The starting design was a 94-residue helical minibinder that laid its first and third helices against a probable nicotinate-nucleotide adenylyltransferase from Desulfobulbaceae. All structures and binding effects described here were computed, not measured.

Target: MRARIGLFGGTFDPVHYGHLRLAESALSECGLDRIVFIPAAMPPHKAASELTPFHHRVEMLRLALHDRTEFECSLVEAQLPVPTYTVETLRNFHRQYAPDTDFYFLTGLDAFLEIQTWKEYNRLLAMASFVVSEREREKLAPLKAQLAGELGYSTAGHMWKSNDDRLPIYFLTKAPLTVSSSTIRRKIRLGEPINDMVPEVVYRYIRANKLYQGKAGQ

Starting design: DDDDDDDDEEEKELAEKLLMEMNSIANKLYVLAVENNNNITDDEVIEKFKELAEELEAVIKELLKLKDYDEYLEEMKKEVMSEIREVLKRLLSR

Predicted structure:
Amino acid sequence: MRARIGLFGGTFDPVHYGHLRLAESALSECGLDRIVFIPAAMPPHKAASELTPFHHRVEMLRLALHDRTEFECSLVEAQLPVPTYTVETLRNFHRQYAPDTDFYFLTGLDAFLEIQTWKEYNRLLAMASFVVSEREREKLAPLKAQLAGELGYSTAGHMWKSNDDRLPIYFLTKAPLTVSSSTIRRKIRLGEPINDMVPEVVYRYIRANKLYQGKAGQ
Amino acid sequence: DDDDDDDDEEEKELAEKLLMEMNSIANKLYVLAVENNNNITDDEVIEKFKELAEELEAVIKELLKLKDYDEYLEEMKKEVMSEIREVLKRLLSR
Repeated sequence: MRARIGLFGGTFDPVHYGHLRLAESALSECGLDRIVFIPAAMPPHKAASELTPFHHRVEMLRLALHDRTEFECSLVEAQLPVPTYTVETLRNFHRQYAPDTDFYFLTGLDAFLEIQTWKEYNRLLAMASFVVSEREREKLAPLKAQLAGELGYSTAGHMWKSNDDRLPIYFLTKAPLTVSSSTIRRKIRLGEPINDMVPEVVYRYIRANKLYQGKAGQ
Repeated sequence: DDDDDDDDEEEKELAEKLLMEMNSIANKLYVLAVENNNNITDDEVIEKFKELAEELEAVIKELLKLKDYDEYLEEMKKEVMSEIREVLKRLLSR
């Protein structure tokens, strides 16, 4: 039986219910065995001062995933040369896992629409099936359709297929939560409540370590 | 010490690179601690810790040579050093 592994890269600064909702939707809609959350060590488009220290983001993530056996956290990006690119992360997973493993890379539609700016993006599309969560579906539908044409995918329902070595792309049907890490960071800086945006354990960690109370992050 | 203005951008770029390297080493030390339950007794783990500590020392020595940097880089240096101290506390708390 082929293993079906979801890979969920992100800064998780902090992790929030939007991330958990996306992972849960992918798990059920794509029939995945597990979701591996992959906190970014040093993404290529963020300055070191703009990102909360890795150990804090990892601890918040571990707290958020504590009671979910189908969710796990990989610290692999801390072991890779910086800055870390997704293609290098996926190469590491392909070396680490059995050859009969199917990888599913979870992302939001807004990020996926920029896929052509990602290092070696055609190779990425051959290394994993992308699983896309659609926020602002009606607003972004024209850009989505344009991208399908530019990449040469045929579309059928919630799936895109190609005739080459690239893997299918799946679009999740369950509505995402409209929560973002940047909104959470801004609300904390302004003294506004965030209780409905993160798990309680994550909220307590943020308070205990006085995270996000200083200068606004980008 | 060297106050020549034409070197400032090269020193800023080098300082940023060194801070990235310090942060990367801090991340590796953290992973080493977490994967070994903050218990560094295995000879192979001790050797990896020594290698990372030597790398960190070398980067710190290079960073300390850079006396002319702006307030932004000074704040970054403080943040990364604070992270490293926190990680070292975890490694040495036994």

Along the binder's first helix, Met20 and Asn23 rested against target Met42, Ser24 against target Val82, Asn27 against target Phe54, and Val31 against target Leu75. Binder Tyr30 lay across the target's Phe54, His55 and Val58 and hydrogen-bonded to its Glu59. On the third helix, Tyr72 and Met76 met target Ser49, Glu83 met target Pro53, and Arg90 formed a salt bridge with target Glu59. Each binder mutant was compared with its parent, the best design up to that point.

V34E was predicted to make the binder neither tighter nor looser. Val34, on the first helix, had only grazed target Arg62. A glutamate might pair with that arginine, but the mutant could not be placed reliably on the target, so no such pairing was established. The edit was dropped.

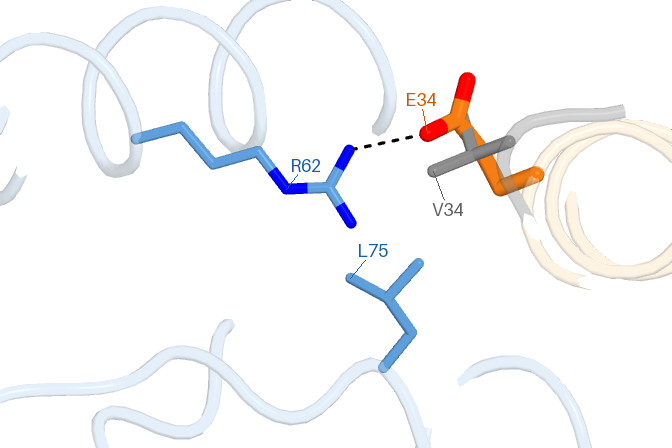
V34E near target Arg62 and Leu75, with the old side chain gray, the new one orange and target residues blue. These views use one predicted model apiece and draw its polar contacts as dashes; the discussion ignores those that don't recur across predictions.

Following M20V+Y30H, predicted binding was reduced. Both edits shrank side chains that touched the target, one at Met42 and the other around Phe54. Lost nonpolar contact was a plausible cause, but the mutant's position was uncertain and neither edit could be singled out.

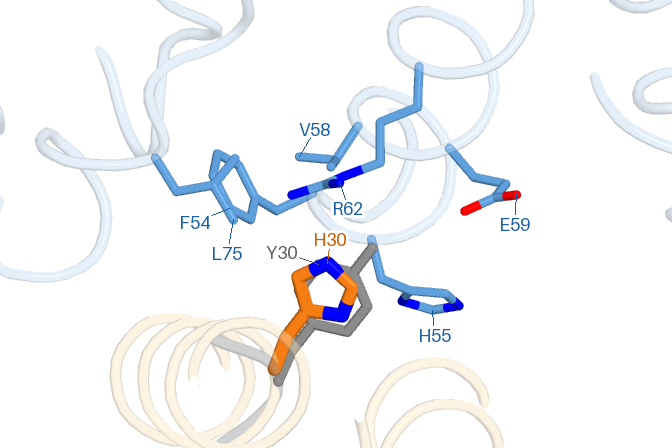
Y30H with target Phe54, His55, Val58, Glu59, Arg62 and Leu75.

Modelling of Y30S+V31I indicated impaired binding. Serine removed the ring at binder position 30, while isoleucine added bulk where Val31 had met target Leu75. No dependable structure emerged to separate their effects.

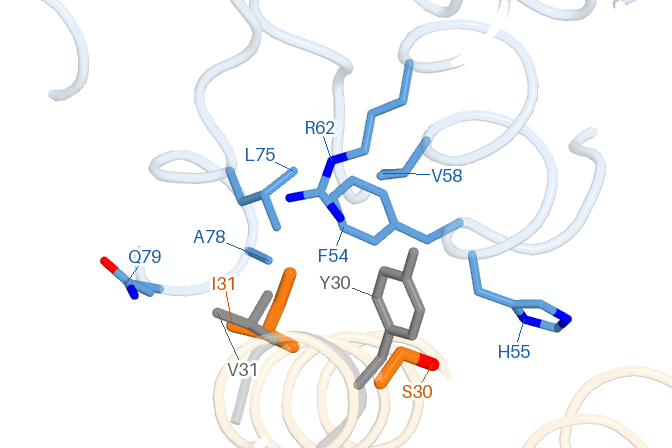
Y30S+V31I with target residues including Phe54, His55, Val58 and Leu75.

Y30L alone was expected to give a looser binder. Leucine is hydrophobic, but has neither the flat ring that had covered target Phe54, His55 and Val58 nor the hydroxyl that had reached Glu59. Its own contacts were unresolved, but hydrophobicity alone seemed insufficient here.

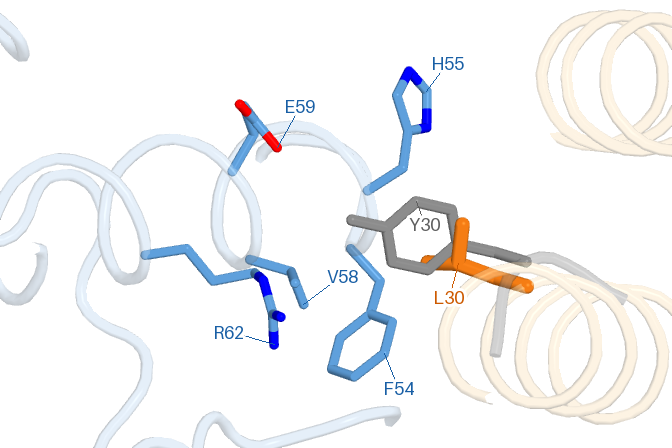
Y30L beside target Phe54, His55, Val58, Glu59 and Arg62.

After Y30L+E83I, computed binding was reduced. Isoleucine offered a nonpolar partner for target Pro53, which binder Glu83 had touched, but the mutant found no convincing placement. Since Y30L was unfavorable by itself, this said little about E83I.

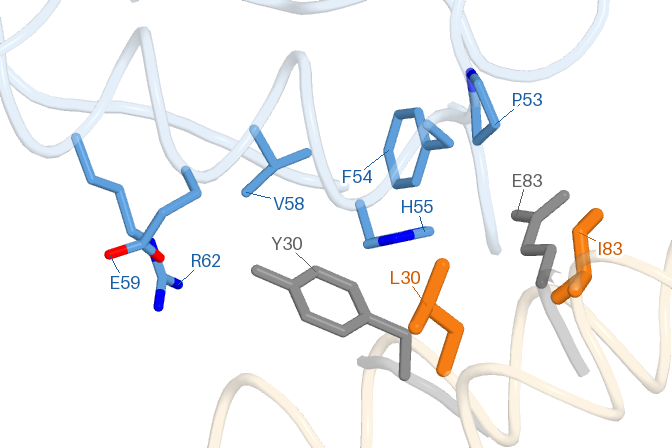
Y30L+E83I with target Pro53, Phe54, His55, Val58 and their neighbors.

The prediction for K28R+E83K was impaired binding, so the starting design remained the parent. The first edit kept a positive charge at the edge of target Ala78 and Gln79, and the second reversed the charge beside target Pro53. The modelled complex was too uncertain to show which mattered.

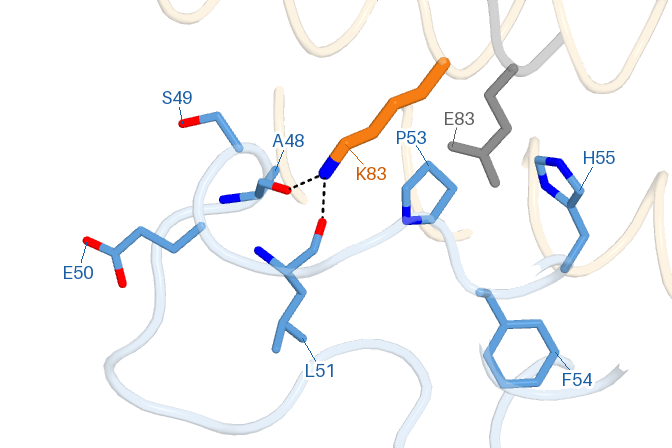
E83K near target Ala48, Ser49, Glu50, Leu51, Pro53, Phe54 and His55.

K28I+E79Q was predicted to make a tighter binder, and this mutant became the parent. Ile28, like the lysine, only brushed target Ala78 and Gln79. On the binder's third helix, Gln79 settled against target Pro53, whereas the glutamate had had no lasting partner. Binder Glu83 shifted from that proline to target Phe54 and hydrogen-bonded to the backbone of Phe54 and His55, while binder Tyr30 lost its bond to target Glu59. Removing two charges may have eased close approach, though this mutant could not apportion the credit.

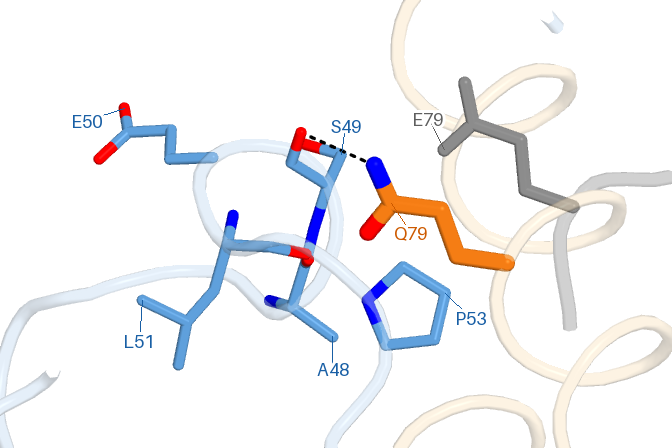
E79Q with target Ala48, Ser49, Glu50, Leu51 and Pro53.

Following E83L, predicted binding was reduced, and the parent stood. A leucine side chain could not replace Glu83's hydrogen bonds to the target's backbone and His55 side chain. It may have left those polar groups covered and unpartnered, although no reliable pose showed this.

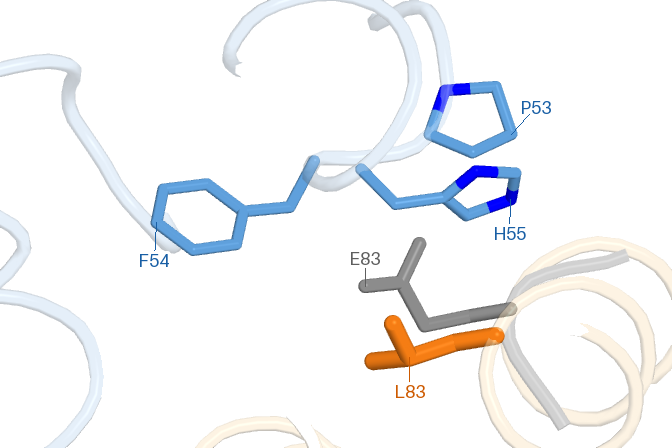
E83L beside target Pro53, Phe54 and His55.

For E83S, the model indicated improved binding, and the edit was carried forward. Serine gave up the glutamate's hydrogen bonds and only skimmed target Pro53 and His55, so the contacts did not explain the gain. Nor could lost bonds alone now explain the leucine result. Perhaps a small polar residue avoided both crowding and the cost of burying a charge.

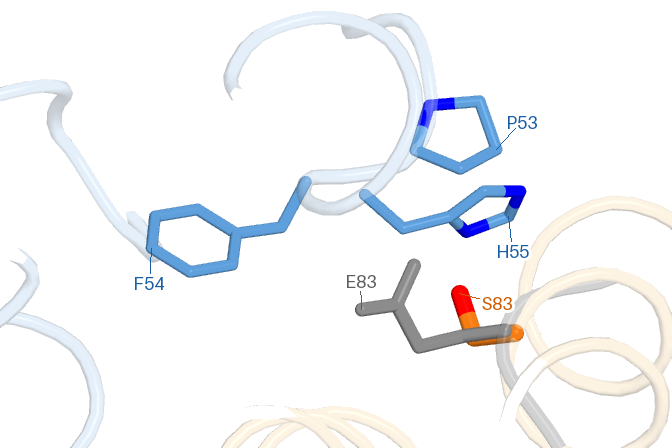
E83S beside target Pro53, Phe54 and His55.

E86F+R90K left the modelled binder neither tighter nor looser and was not kept. On the third helix, Phe86 retained the glutamate's contact with target His55 and also reached Glu59. Lys90 formed a salt bridge with target Glu59, which Arg90 by then scarcely reached, but came close to the like-charged target Arg62. Binder Tyr30 and Ser83 gained hydrogen bonds, while Val31 lost contact with target Gln79. These gains and costs may have cancelled.

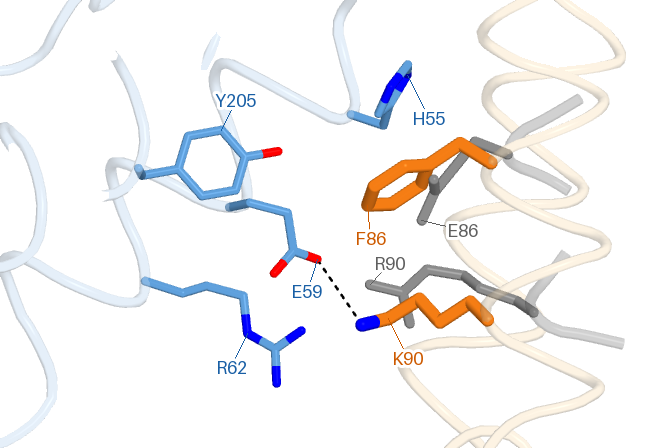
E86F+R90K with target His55, Glu59, Arg62 and Tyr205.

After N23E+S24H, predicted binding was enhanced, and both edits entered the parent. Glu23 lay against target Met42 as the asparagine had. Ser24 had been making only glancing contact with target Ala78 and Val82, whereas His24 nestled against Met42 and Val82. The ring plausibly filled space between these nonpolar side chains, but neither edit was tested alone.

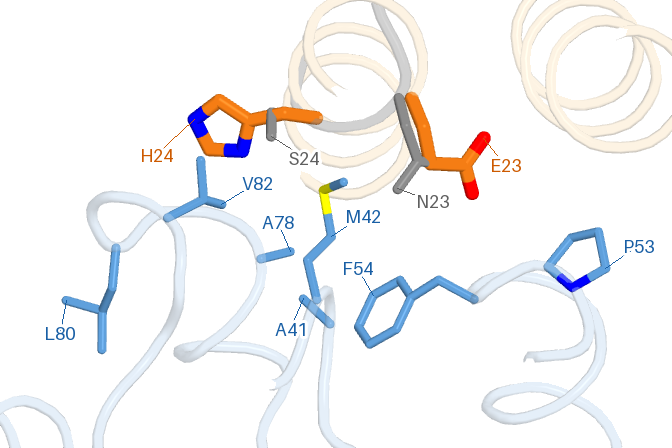
N23E+S24H with target residues including Met42, Phe54, Ala78 and Val82.

Modelling of M20V+K89E indicated impaired binding. Val20 still touched target Met42, and position 89 on the third helix had no persistent contact before or after. Elsewhere, binder Tyr72 gained contact with target Ala47, and binder Ser82 lost a hydrogen bond to target His55. The contacts offered no clear cause.

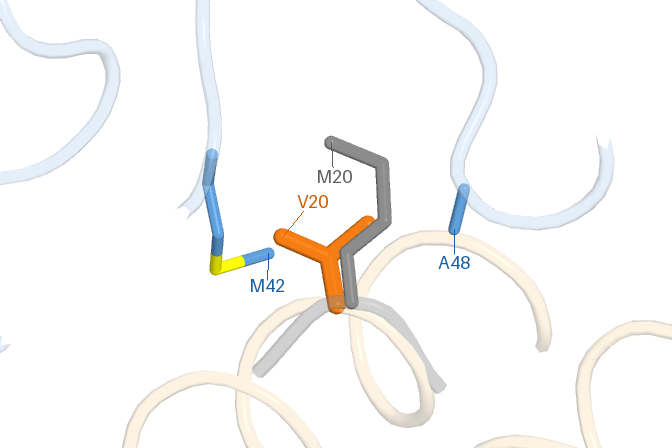
M20V with target Met42 and Ala48.

E55Q+M76W was expected to bind neither more tightly nor more loosely, and was set aside. Binder position 55, on the second helix, stayed out of the interface, and Trp76 leaned on target Ala48 as Met76 had. Binder Met20 gained contact with target Val82. The bond from binder Ser82 vanished here too, suggesting that its loss need not be costly.

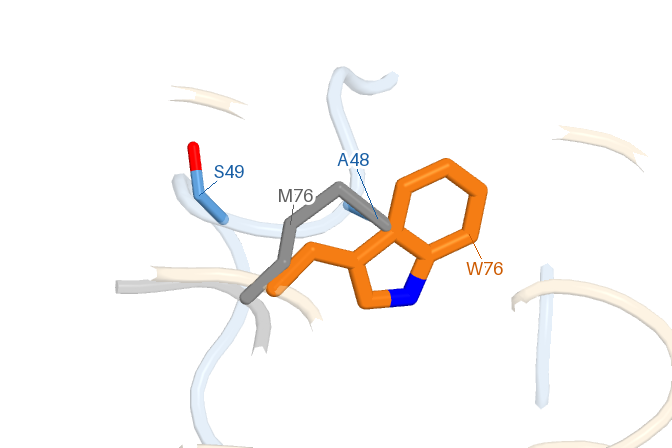
M76W with target Ala48 and Ser49.

Following I28K+F49Y, computed binding was reduced. In this parent Ile28 sat against target Gln79, whereas lysine only grazed that residue and Ala78. Binder position 49, on the second helix, made no stable contact either way, so suspicion fell on I28K, though the pair could not establish it.

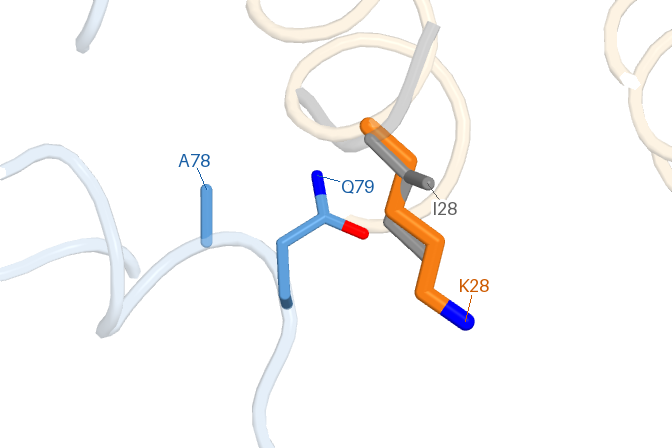
I28K with target Ala78 and Gln79.

The prediction for Y30F was unaltered binding, and tyrosine was retained. Phenylalanine covered the same target residues, Phe54, His55 and Val58. Taken with the earlier leucine mutant, this suggested that the aromatic ring mattered and that the hydroxyl was dispensable, at least in this parent.

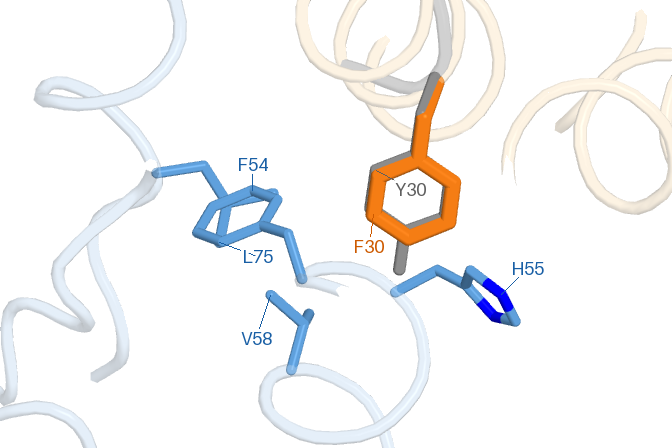
Y30F with target Phe54, His55, Val58 and Leu75.

M20V+M76W was predicted to make the binder neither tighter nor looser, and was not adopted. Val20 kept the contact with target Met42 and Trp76 that with target Ala48, while binder Ser82 again lost its hydrogen bond. Valine was thus tolerated here, so either K89E had contributed to the earlier decline or tryptophan now offset a cost of valine.

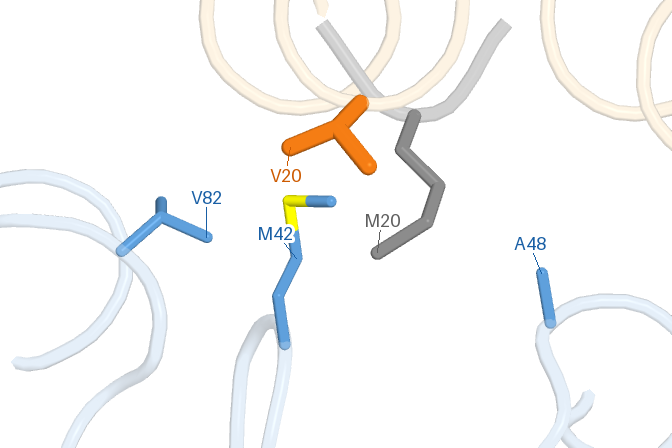
M20V with target Met42, Ala48 and Val82.

With I28K alone, predicted binding was reduced. Close contact with target Gln79 gave way to a light touch on it and Ala78. Binder Val31 also parted from that glutamine, and binder Ser82 lost its bond to target His55. This isolated the value of Ile28, whose branched, uncharged side chain probably fitted this surface better than a flexible, charged one.

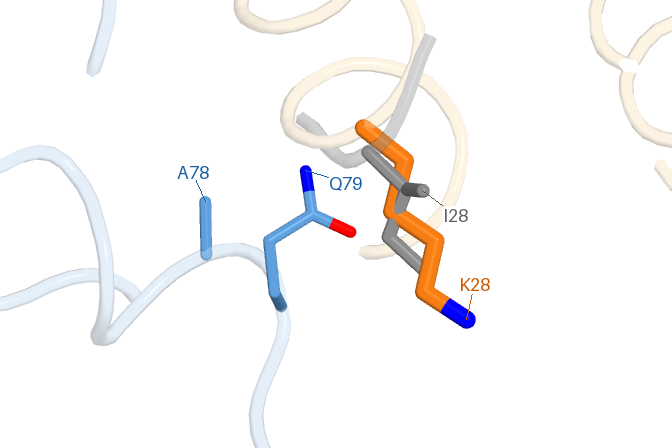
I28K beside target Ala78 and Gln79.

For E47K+R90M, the model indicated impaired binding. Position 47, on the binder's second helix, had no regular target partner in either form. Met90 lost the arginine's faint contact with target Glu59, while binder Tyr72 gained target Ala47 and binder Ser82 lost its hydrogen bond. Removing a positive charge near Glu59 may have hurt, but an effect of E47K could not be excluded.

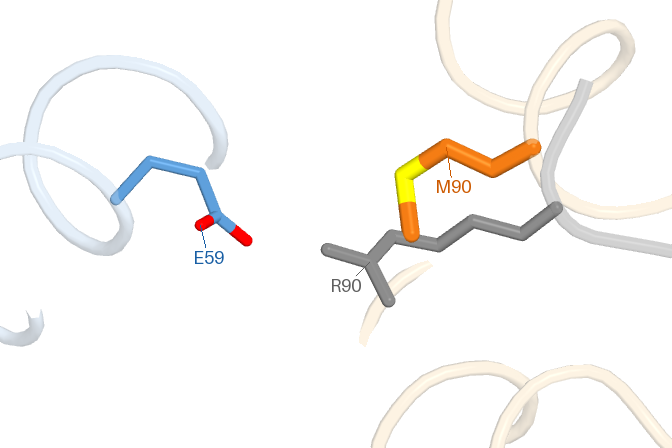
R90M with target Glu59.

The best design overall carried N23E+S24H+K28I+E79Q+E83S. It was predicted to bind far better than the starting design, and its interface was modelled with confidence.

Final design: DDDDDDDDEEEKELAEKLLMEMEHIANILYVLAVENNNNITDDEVIEKFKELAEELEAVIKELLKLKDYDEYLEEMKKQVMSSIREVLKRLLSR

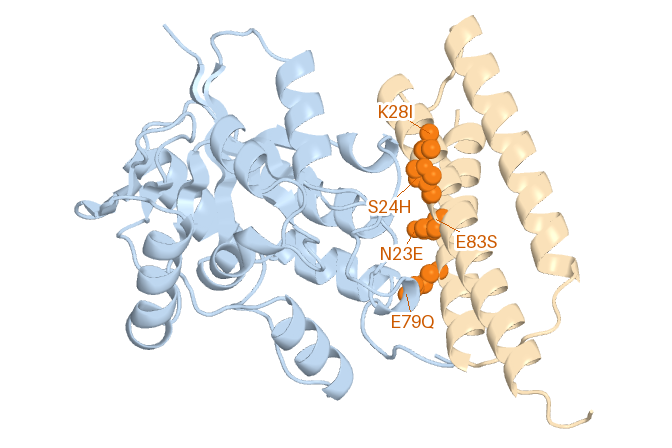
The final complex, with the target pale blue, the binder pale orange and side chains that differ from the start as orange spheres.

On the binder's first helix, the predictions favored an aromatic ring at position 30, tyrosine or phenylalanine, over target Phe54, His55 and Val58. They also favored nonpolar Ile28 against target Gln79, next to binder Val31, which touched that glutamine and target Leu75. Binder Glu23 and His24 were favored as a pair at target Met42, with the histidine also reaching Val82. Binder Met20 and Asn27 completed this face, against target Met42 and Phe54 respectively.

On the third helix, the predictions favored a small polar serine at position 83 and, in combination with Ile28, neutral Gln79 against target Pro53. Binder Tyr72 and Met76 met target Ser49 and Ala48, and binder Ser82 and Glu86 engaged target His55. A positive charge at position 90, near target Glu59, seemed worth keeping, on weaker evidence. The clearest things to avoid were leucine at binder position 30 or 83 and lysine at 28, while mutants with added aromatic bulk at 76 or 86 brought no predicted gain.